Target: DUF2190 domain-containing protein, from Bacteria; sequence shown may be one domain of it: MVTESGLKLRTKLESAKTLKATTGTSETLSAGGMTVVGDTLGVVVEDAGTSSDFVLVYEAEKIVVPKATGTGRNLAAGSSVYYDATAQKVTDVATGNAKCGKALEAAGENDDEVLVDLIVLS

Starting binder, a nanobody, with both chains numbered sequentially: EVQLQASGGGFVQPGGSLRLSCAASGYSIKFQPMGWFRQAPGKEREFVSAIAAAYDGTTYYADSVKGRFTISRDNSKNTVYLQMNSLRAEDTATYYCAPVRPTYDGGWRPVYDYWGQGTQVTVSS

Modelled complex:
């Protein structure tokens, strides 16, 4: 299943793991973006304004996530992906970054998103 | 907005030990690589140590502190520590913590220009 304008999930949402949270007084979130709630990394389901409830997907198969771009930022199909907390995107750069899944398709250095299995080890 | 508070500095004799703390507020540091830097009077700020994000916990050190300093983190307290042993006069500096990101050459650089107050470490007889 693929949703428009944000969250892109190629499997049923009911098989994904989610949690509910509330944005801060100066925080807004866009559907399909990544963020951290408490100690949990995930993907935002729908746009959320300030001080608003939202749903975070923290484990899912076949979910599209934002990807870092730039020279050398390539992901091969089957490779591990890592979370760049500063960019709030996945990257091929392992050094210093938490592993958060596997790329299911290749993504080149100019691709700003990638299909992954999102698995955040606790 | 990220708020970082470094503390634990003081006066110590050569060979002594100190433990620095860096408490973060406003976000979880679990997924953010963190590091320590220092600046002595009249010198440029230099890298001291870094610790990777969760799961890995790999630590990195400047050659001048390897074997003497240990970086660690406690995600439940949202805090990074720097245990400094076998202190030398050359370790005298203001110490700063910051979120960091790797460079291609294996180094570390701070994410932001802002450094805060830091904590003073003075090693003297």
């Amino acid at each position: 299943m693929v949703t428009e304008s944000g969250l892109k999930l190629r499997t049923k949402l009911e098989s994904a793991k989610t949690l509910k949270a509330t944005t801060g007084t100066s925080e807004t979130l866009s559907a399909g973006g990544m963020t951290v709630v408490g100690d949990t990394l995930g993907v935002v389901v729908e746009d959320a304004g300030t001080s608003s409830d939202f749903v975070l997907v923290y484990e899912a198969e076949k979910i599209v996530v934002p990807k870092a771009t730039g020279t050398g930022r390539n992901l091969a199909a089957g490779s591990s992906v890592y979370y760049d907390a500063t960019a709030q995107k996945v990257t091929d750069v392992a050094t210093g970054n938490a592993k958060c899944g596997k790329a299911l398709e290749a993504a080149g250095e100019n691709d700003d998103e990638v299909l992954v299995d999102l698995i955040v080890l606790s | 907005e990220v708020q970082l508070q470094a503390s634990g500095g003081g006066f110590v004799q050569p060979g002594g030990s100190l433990r620095l703390s860096c408490a973060a507020s406003g976000y979880s540091i679990k997924f953010q690589p963190m590091g320590w830097f220092r600046q002595a009077p009249g010198k440029e700020r230099e890298f001291v140590s870094a610790i990777a994000a969760a799961y890995d916990g790999t630590t990195y050190y400047a050659d001048s502190v390897k074997g003497r300093f240990t970086i660690s983190r406690d995600n439940s307290k949202n805090t990074v520590y720097l245990q400094m042993n076998s202190l030398r006069a050359e370790d005298t500096a203001t110490y700063y913590c910051a979120p960091v990101r790797p460079t291609y050459d294996g180094g570390w650089r701070p994410v932001y220009d802002y450094w805060g107050q830091g904590t003073q470490v003075t090693v003297s007889s």

Everything reported here, structures and outcomes alike, is computed from predicted complexes judged at their interface, not measured.

## Design 1: R101→I

Replacement of R101 with isoleucine, in CDR3 of the starting sequence, ranks worse. In the parent sequence, R101 forms a salt bridge with target D84 and rests against target T86. I101 cannot be placed with confidence, so its own contacts are unknown. A likely reason is chemical mismatch: isoleucine has no charge to pair with acidic D84 and offers only an oily surface in its place. The starting sequence remains the parent.

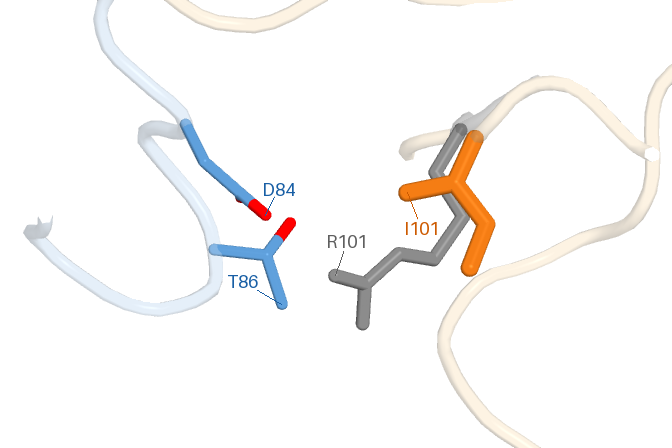
R101→I in close-up, with the old side chain gray, the new one orange, and target residues D84 and T86 blue. Here and below, any dashes link polar atoms that lie close in one sampled model; only those that persist from model to model count as bonds in the text.

## Design 2: Y55→N

Y55→N, in CDR2, leaves the ranking about where it was. Y55 lies against A98, L121 and S122 in the target's loops. The smaller N55 keeps A98 but gives up L121 and S122, while its side chain gains an H-bond to the backbone of target K99. The new polar contact may roughly pay for the lost aromatic surface. The replacement is not carried forward.

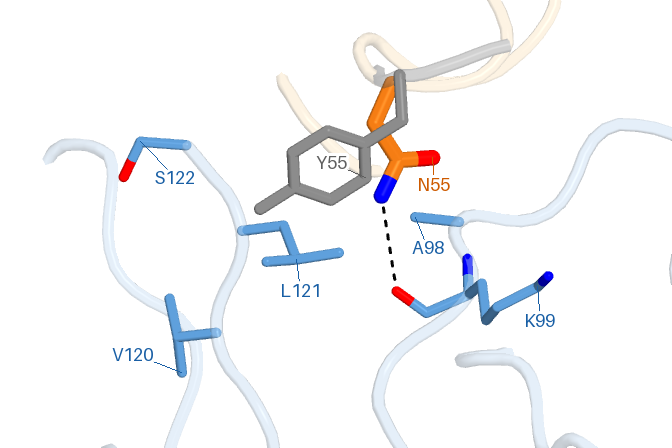
Y55→N in close-up, with target residues A98, K99, V120, L121 and S122.

## Design 3: K30→T

With K30→T, in CDR1, the design ranks better than the starting sequence. The K30 side chain H-bonds to the backbone of D39, a target loop residue, and also lies against it. T30 keeps that packing and H-bonds to D39 itself rather than to its backbone. Lysine's positive charge should suit an acidic neighbor, so the contacts alone do not explain the gain; perhaps the shorter side chain is simply easier to accommodate. T30 is carried forward into the parent sequence.

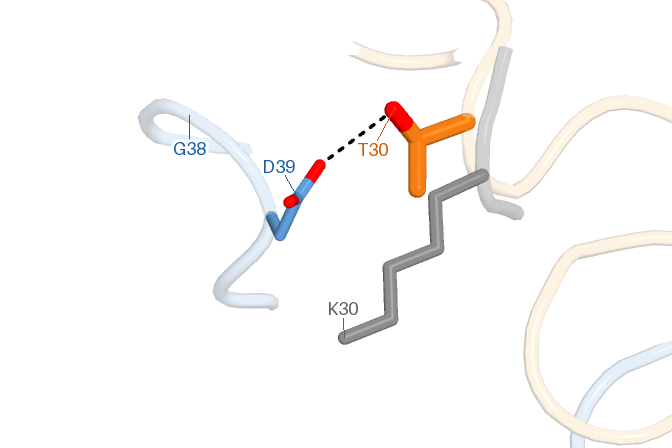
K30→T in close-up, with target residues G38 and D39.

## Design 4: A53→L

A53→L, in CDR2, is strongly disfavored by the calculation. In the parent sequence, A53 makes a backbone-to-backbone H-bond with target G96, and its small side chain touches N97. No reliable position emerges for L53, so it is uncertain which of these contacts survive. Size is the probable problem: leucine brings considerably more bulk to a spot where alanine already sits close to the target. The parent sequence keeps A53.

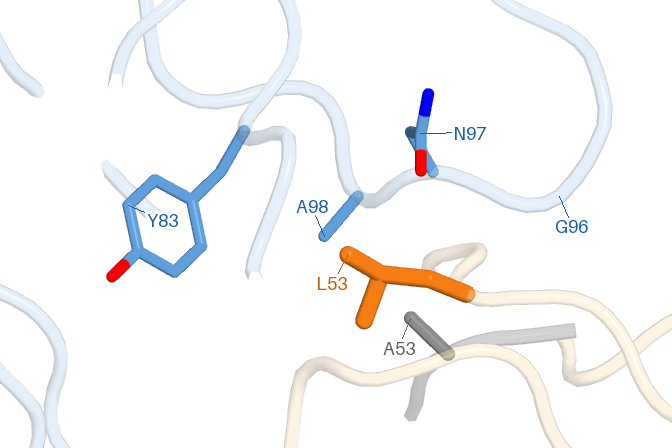
A53→L laid onto the earlier design's pose, with target residues Y83, G96, N97 and A98.

## Design 5: F31→W

Predicted affinity falls with F31→W, in CDR1. F31 lies among V36, D39, L41, Y83, A98 and V120 of the target, a largely nonpolar group. W31 holds on to V36, L41, Y83 and A98, adds C100, and gains a side-chain H-bond to the backbone of D39. Contact with V120 disappears, both from position 31 and from binder Y55. Since much is kept and something is gained, the contact list does not settle the matter; tryptophan's larger ring system may fit less comfortably than phenylalanine. F31 stays.

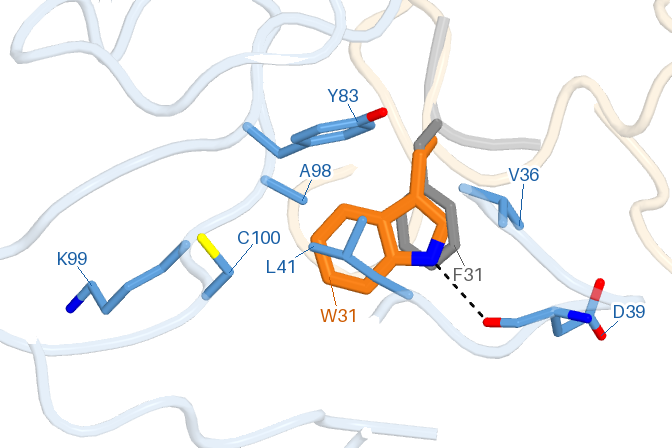
F31→W in close-up, with target residues V36, D39, L41, Y83, A98, K99 and C100.

## Design 6: R101→G

R101→G ranks level with the parent sequence. Glycine removes the CDR3 side chain altogether, and with it the salt bridge to target D84 and the contact with T86. G101 has no lasting contact with the target. That so visible a loss costs almost nothing suggests the salt bridge adds little net benefit in these models. The parent sequence keeps R101 for now.

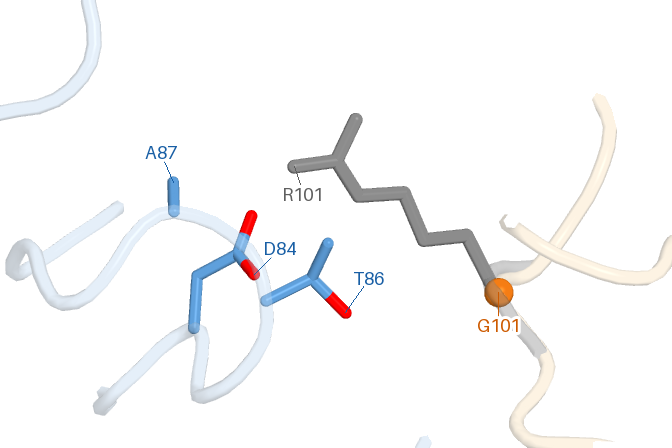
R101→G in close-up, with target residues D84, T86 and A87.

## Design 7: D56→Y

The replacement D56→Y, in CDR2, ranks far worse. D56 has only a marginal contact with target G96, and Y56 has no dependable placement in the model. So little contact is at stake that its loss cannot account for the size of the drop. A bulky aromatic ring crowding the edge of the interface is one possible reason. D56 is retained.

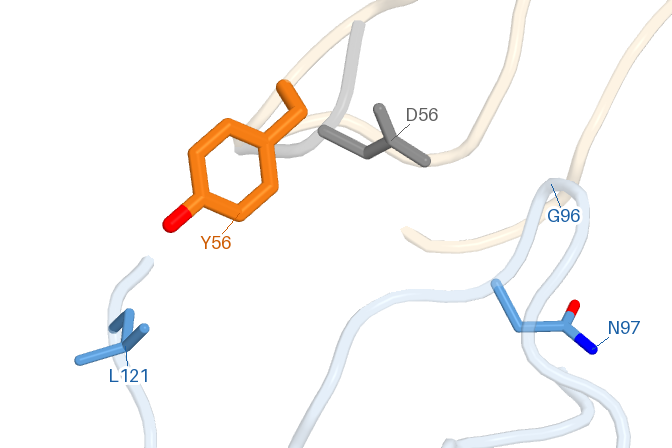
D56→Y in close-up, with target residues G96, N97 and L121.

## Design 8: R101→Q

R101→Q is favored by the calculation. As with glycine, the salt bridge to target D84 and the packing against T86 are gone, and Q101 settles into no steady contact of its own. The contacts therefore do not explain why it ranks better. One modest inference is that a neutral, polar side chain is at ease beside the target without needing a partner, whereas an oily one is not. Q101 joins T30 in the parent sequence.

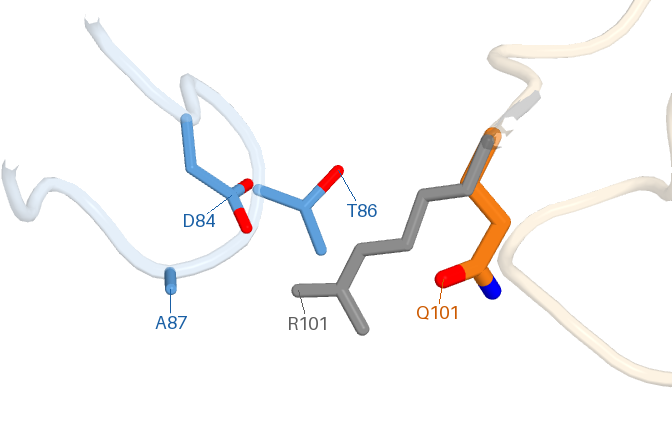
R101→Q in close-up, with target residues D84, T86 and A87.

## Design 9: S28→T

S28→T, in CDR1, is predicted to destabilize the complex. The S28 side chain H-bonds to the backbone of target G38 and touches V36. T28 loses the H-bond and is left with only faint contact with both residues. Threonine also carries a hydroxyl group, so the difference probably lies in its extra methyl group, which may keep it from settling as closely. The parent sequence keeps S28.

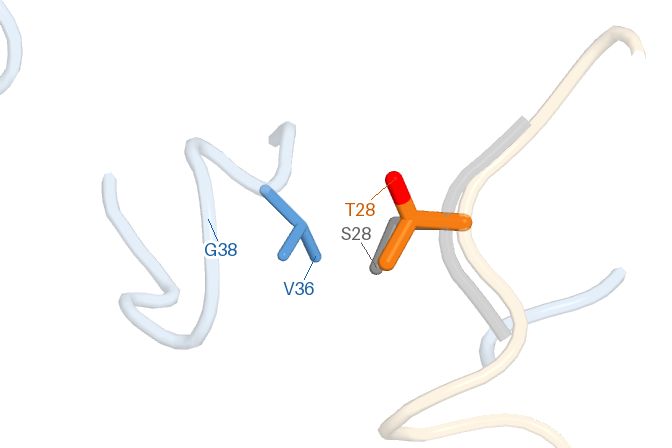
S28→T in close-up, with target residues V36 and G38.

## Design 10: S28→T, Y55→F, P102→A and P110→A

Made together, S28→T, Y55→F, P102→A and P110→A give a design that ranks better than the parent sequence. T28 again loses the H-bond to the backbone of target G38. F55 touches L121 and S122, where Y55 touched V120 and S122. A102 keeps the contact that P102 had with T95, and position 110 has no steady target contact before or after. S28→T ranked worse alone on this same parent, so the other replacements, in some combination, appear to outweigh it; which of them matters is not resolved here. All four are carried forward.

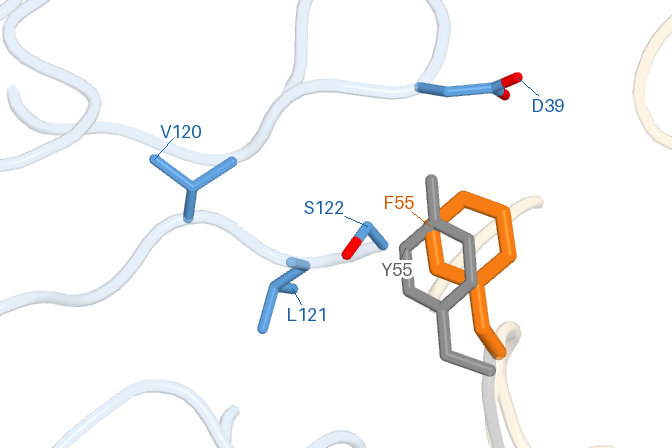
Y55→F in close-up, with target residues D39, V120, L121 and S122.

## Design 11: F55→Y

Restoring tyrosine with F55→Y makes the design rank worse. Both side chains lie against target L121 and S122, so the listed contacts are identical. The only chemical difference is the hydroxyl group, which finds no H-bond partner on the target and may be poorly placed near nonpolar L121. This single replacement isolates position 55: with the other changes in place, phenylalanine is preferred to tyrosine. F55 stays.

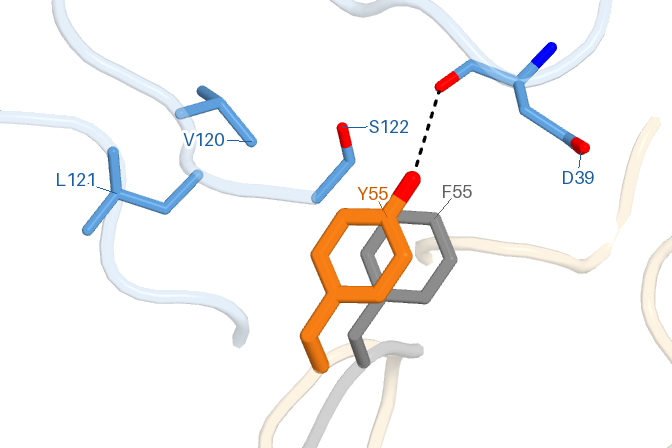
F55→Y in close-up, with target residues D39, V120, L121 and S122.

## Design 12: A102→V

A102→V, in CDR3, makes no real difference to the ranking. A102 touches target T95, and V102 does the same. Binder Y60 also picks up a contact with T95, without visible benefit. Alanine and valine are both small and nonpolar, which fits their similar showing. The parent sequence keeps A102.

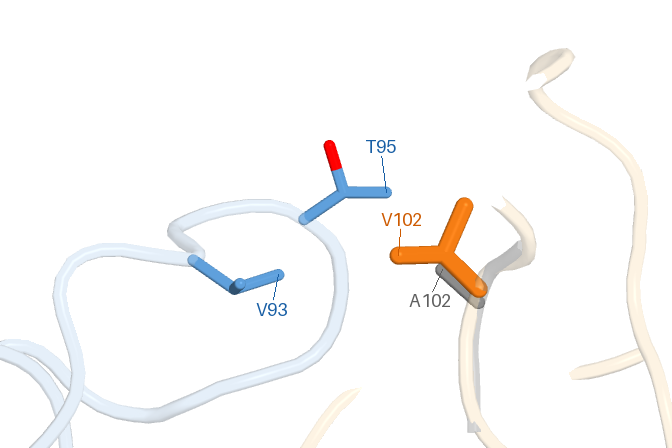
A102→V in close-up, with target residues V93 and T95.

## Design 13: Q32→D

Q32→D, in CDR1, causes a large drop in predicted affinity. Q32 lies against target A85 and H-bonds to T86. D32 cannot be positioned with confidence. Charge offers a reasonable explanation: aspartate puts a negative group close to target D84, which is also negative, where glutamine is neutral. Q32 is retained.

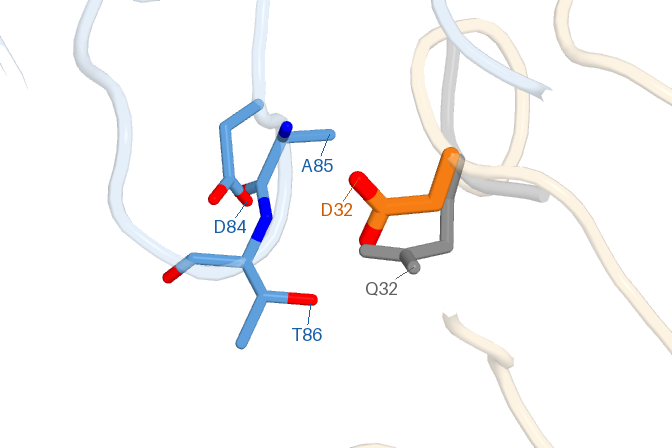
Q32→D laid onto the earlier design's pose, with target residues D84, A85 and T86.

## Design 14: Y27→L, F31→Q, P33→R and A53→Y

The combination of Y27→L, F31→Q, P33→R and A53→Y ranks far worse. In the parent sequence, the Y27 side chain H-bonds to the backbone of target A85; F31 covers V36, D39, L41, Y83 and A98; P33 touches G96; and A53 pairs with G96 through its backbone while touching N97 and A98. None of the four new side chains has a trustworthy position. Leucine cannot make tyrosine's side-chain H-bond, and glutamine is a polar substitute in a mostly nonpolar site, but the blame cannot be divided among them. None is carried forward.

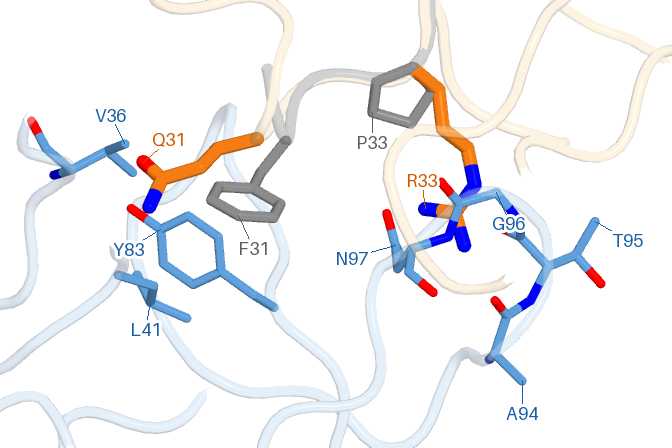
F31→Q and P33→R laid onto the earlier design's pose, with target residues V36, L41, Y83, A94, T95, G96 and N97.

## Design 15: T28→Q

T28→Q ranks on a par with the parent sequence. T28 has only faint contact with target V36 and G38; Q28 is equally loose there and also brushes D39. Elsewhere, binder F31 gains T40 and binder Y60 gains T95. The longer polar side chain seems to find no firm partner, consistent with the flat result. T28 stays.

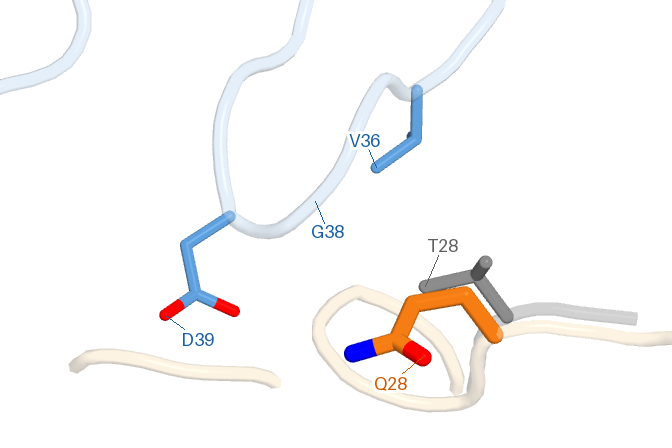
T28→Q in close-up, with target residues V36, G38 and D39.

## Design 16: F31→L, A53→G, F55→R and W108→F

F31→L, A53→G, F55→R and W108→F, taken together, are predicted to destabilize the complex severely. L31 retains only V36 of the five target residues F31 touched. G53 keeps the backbone H-bond with G96 but loses N97 and A98. R55 has little hold on L121 and S122, and F108 little on T95. The binder's pose also shifts, and T30 loses its H-bond to D39. Reduced nonpolar and aromatic contact is a plausible common thread, though no single replacement can be held responsible. The parent sequence is unchanged.

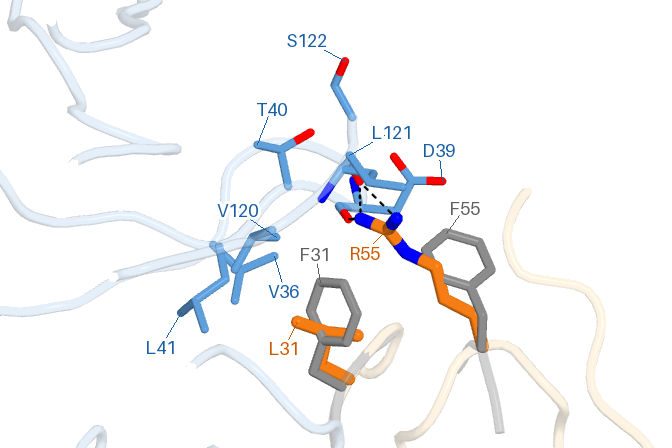
F31→L and F55→R in close-up, with target residues V36, D39, T40, L41, V120, L121 and S122.

## The best-ranked design

The best-ranked sequence is the one from design 10, carrying S28→T, K30→T, Y55→F, R101→Q, P102→A and P110→A. It ranks far better than the starting sequence, and its predicted interface is held with moderate confidence.

Final binder: EVQLQASGGGFVQPGGSLRLSCAASGYTITFQPMGWFRQAPGKEREFVSAIAAAFDGTTYYADSVKGRFTISRDNSKNTVYLQMNSLRAEDTATYYCAPVQATYDGGWRAVYDYWGQGTQVTVSS

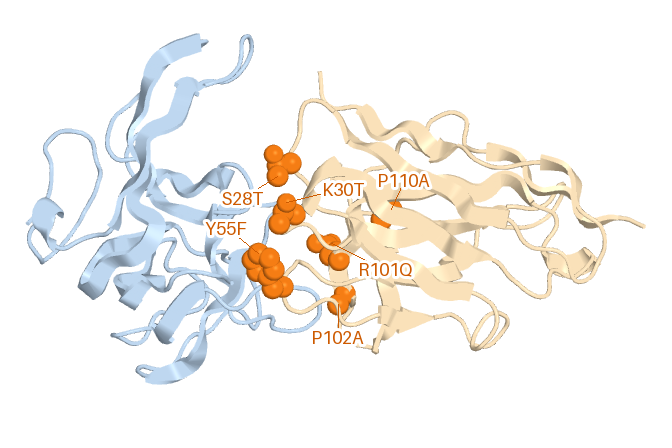
The whole final complex, with the target pale blue, the binder pale orange, and the side chains that differ from the start shown as orange spheres.

## What this target wants from a binder

The predictions favor an aromatic side chain at the center of CDR1. F31 covers V36, D39, L41, Y83 and A98 of the target, and tryptophan ranks worse there. Glutamine and leucine appear only in poorly ranked combinations, so their own effects remain open. Nearby, threonine is preferred to lysine at position 30, facing D39. Position 32 favors neutral, polar glutamine, and a negative charge there, near D84, is best avoided.

In CDR2, position 53 calls for a small side chain beside G96, N97 and A98; leucine is strongly disfavored. Tyrosine at position 56 is also best avoided. At position 55, phenylalanine against L121 and S122 outranks tyrosine in the later background, while asparagine merely matched tyrosine in the starting one.

In CDR3, position 101 does not need its salt bridge to D84: glutamine ranks above arginine, glycine about equals it, and isoleucine falls below. Position 102 accepts either alanine or valine against T95. W108 also touches T95, but it was changed only within a combination, so its importance is unproven.

Position 28 leaves a question. Serine outranked threonine when tested alone, yet the best design carries threonine, and serine was never restored in that background. It is a sensible replacement to test next.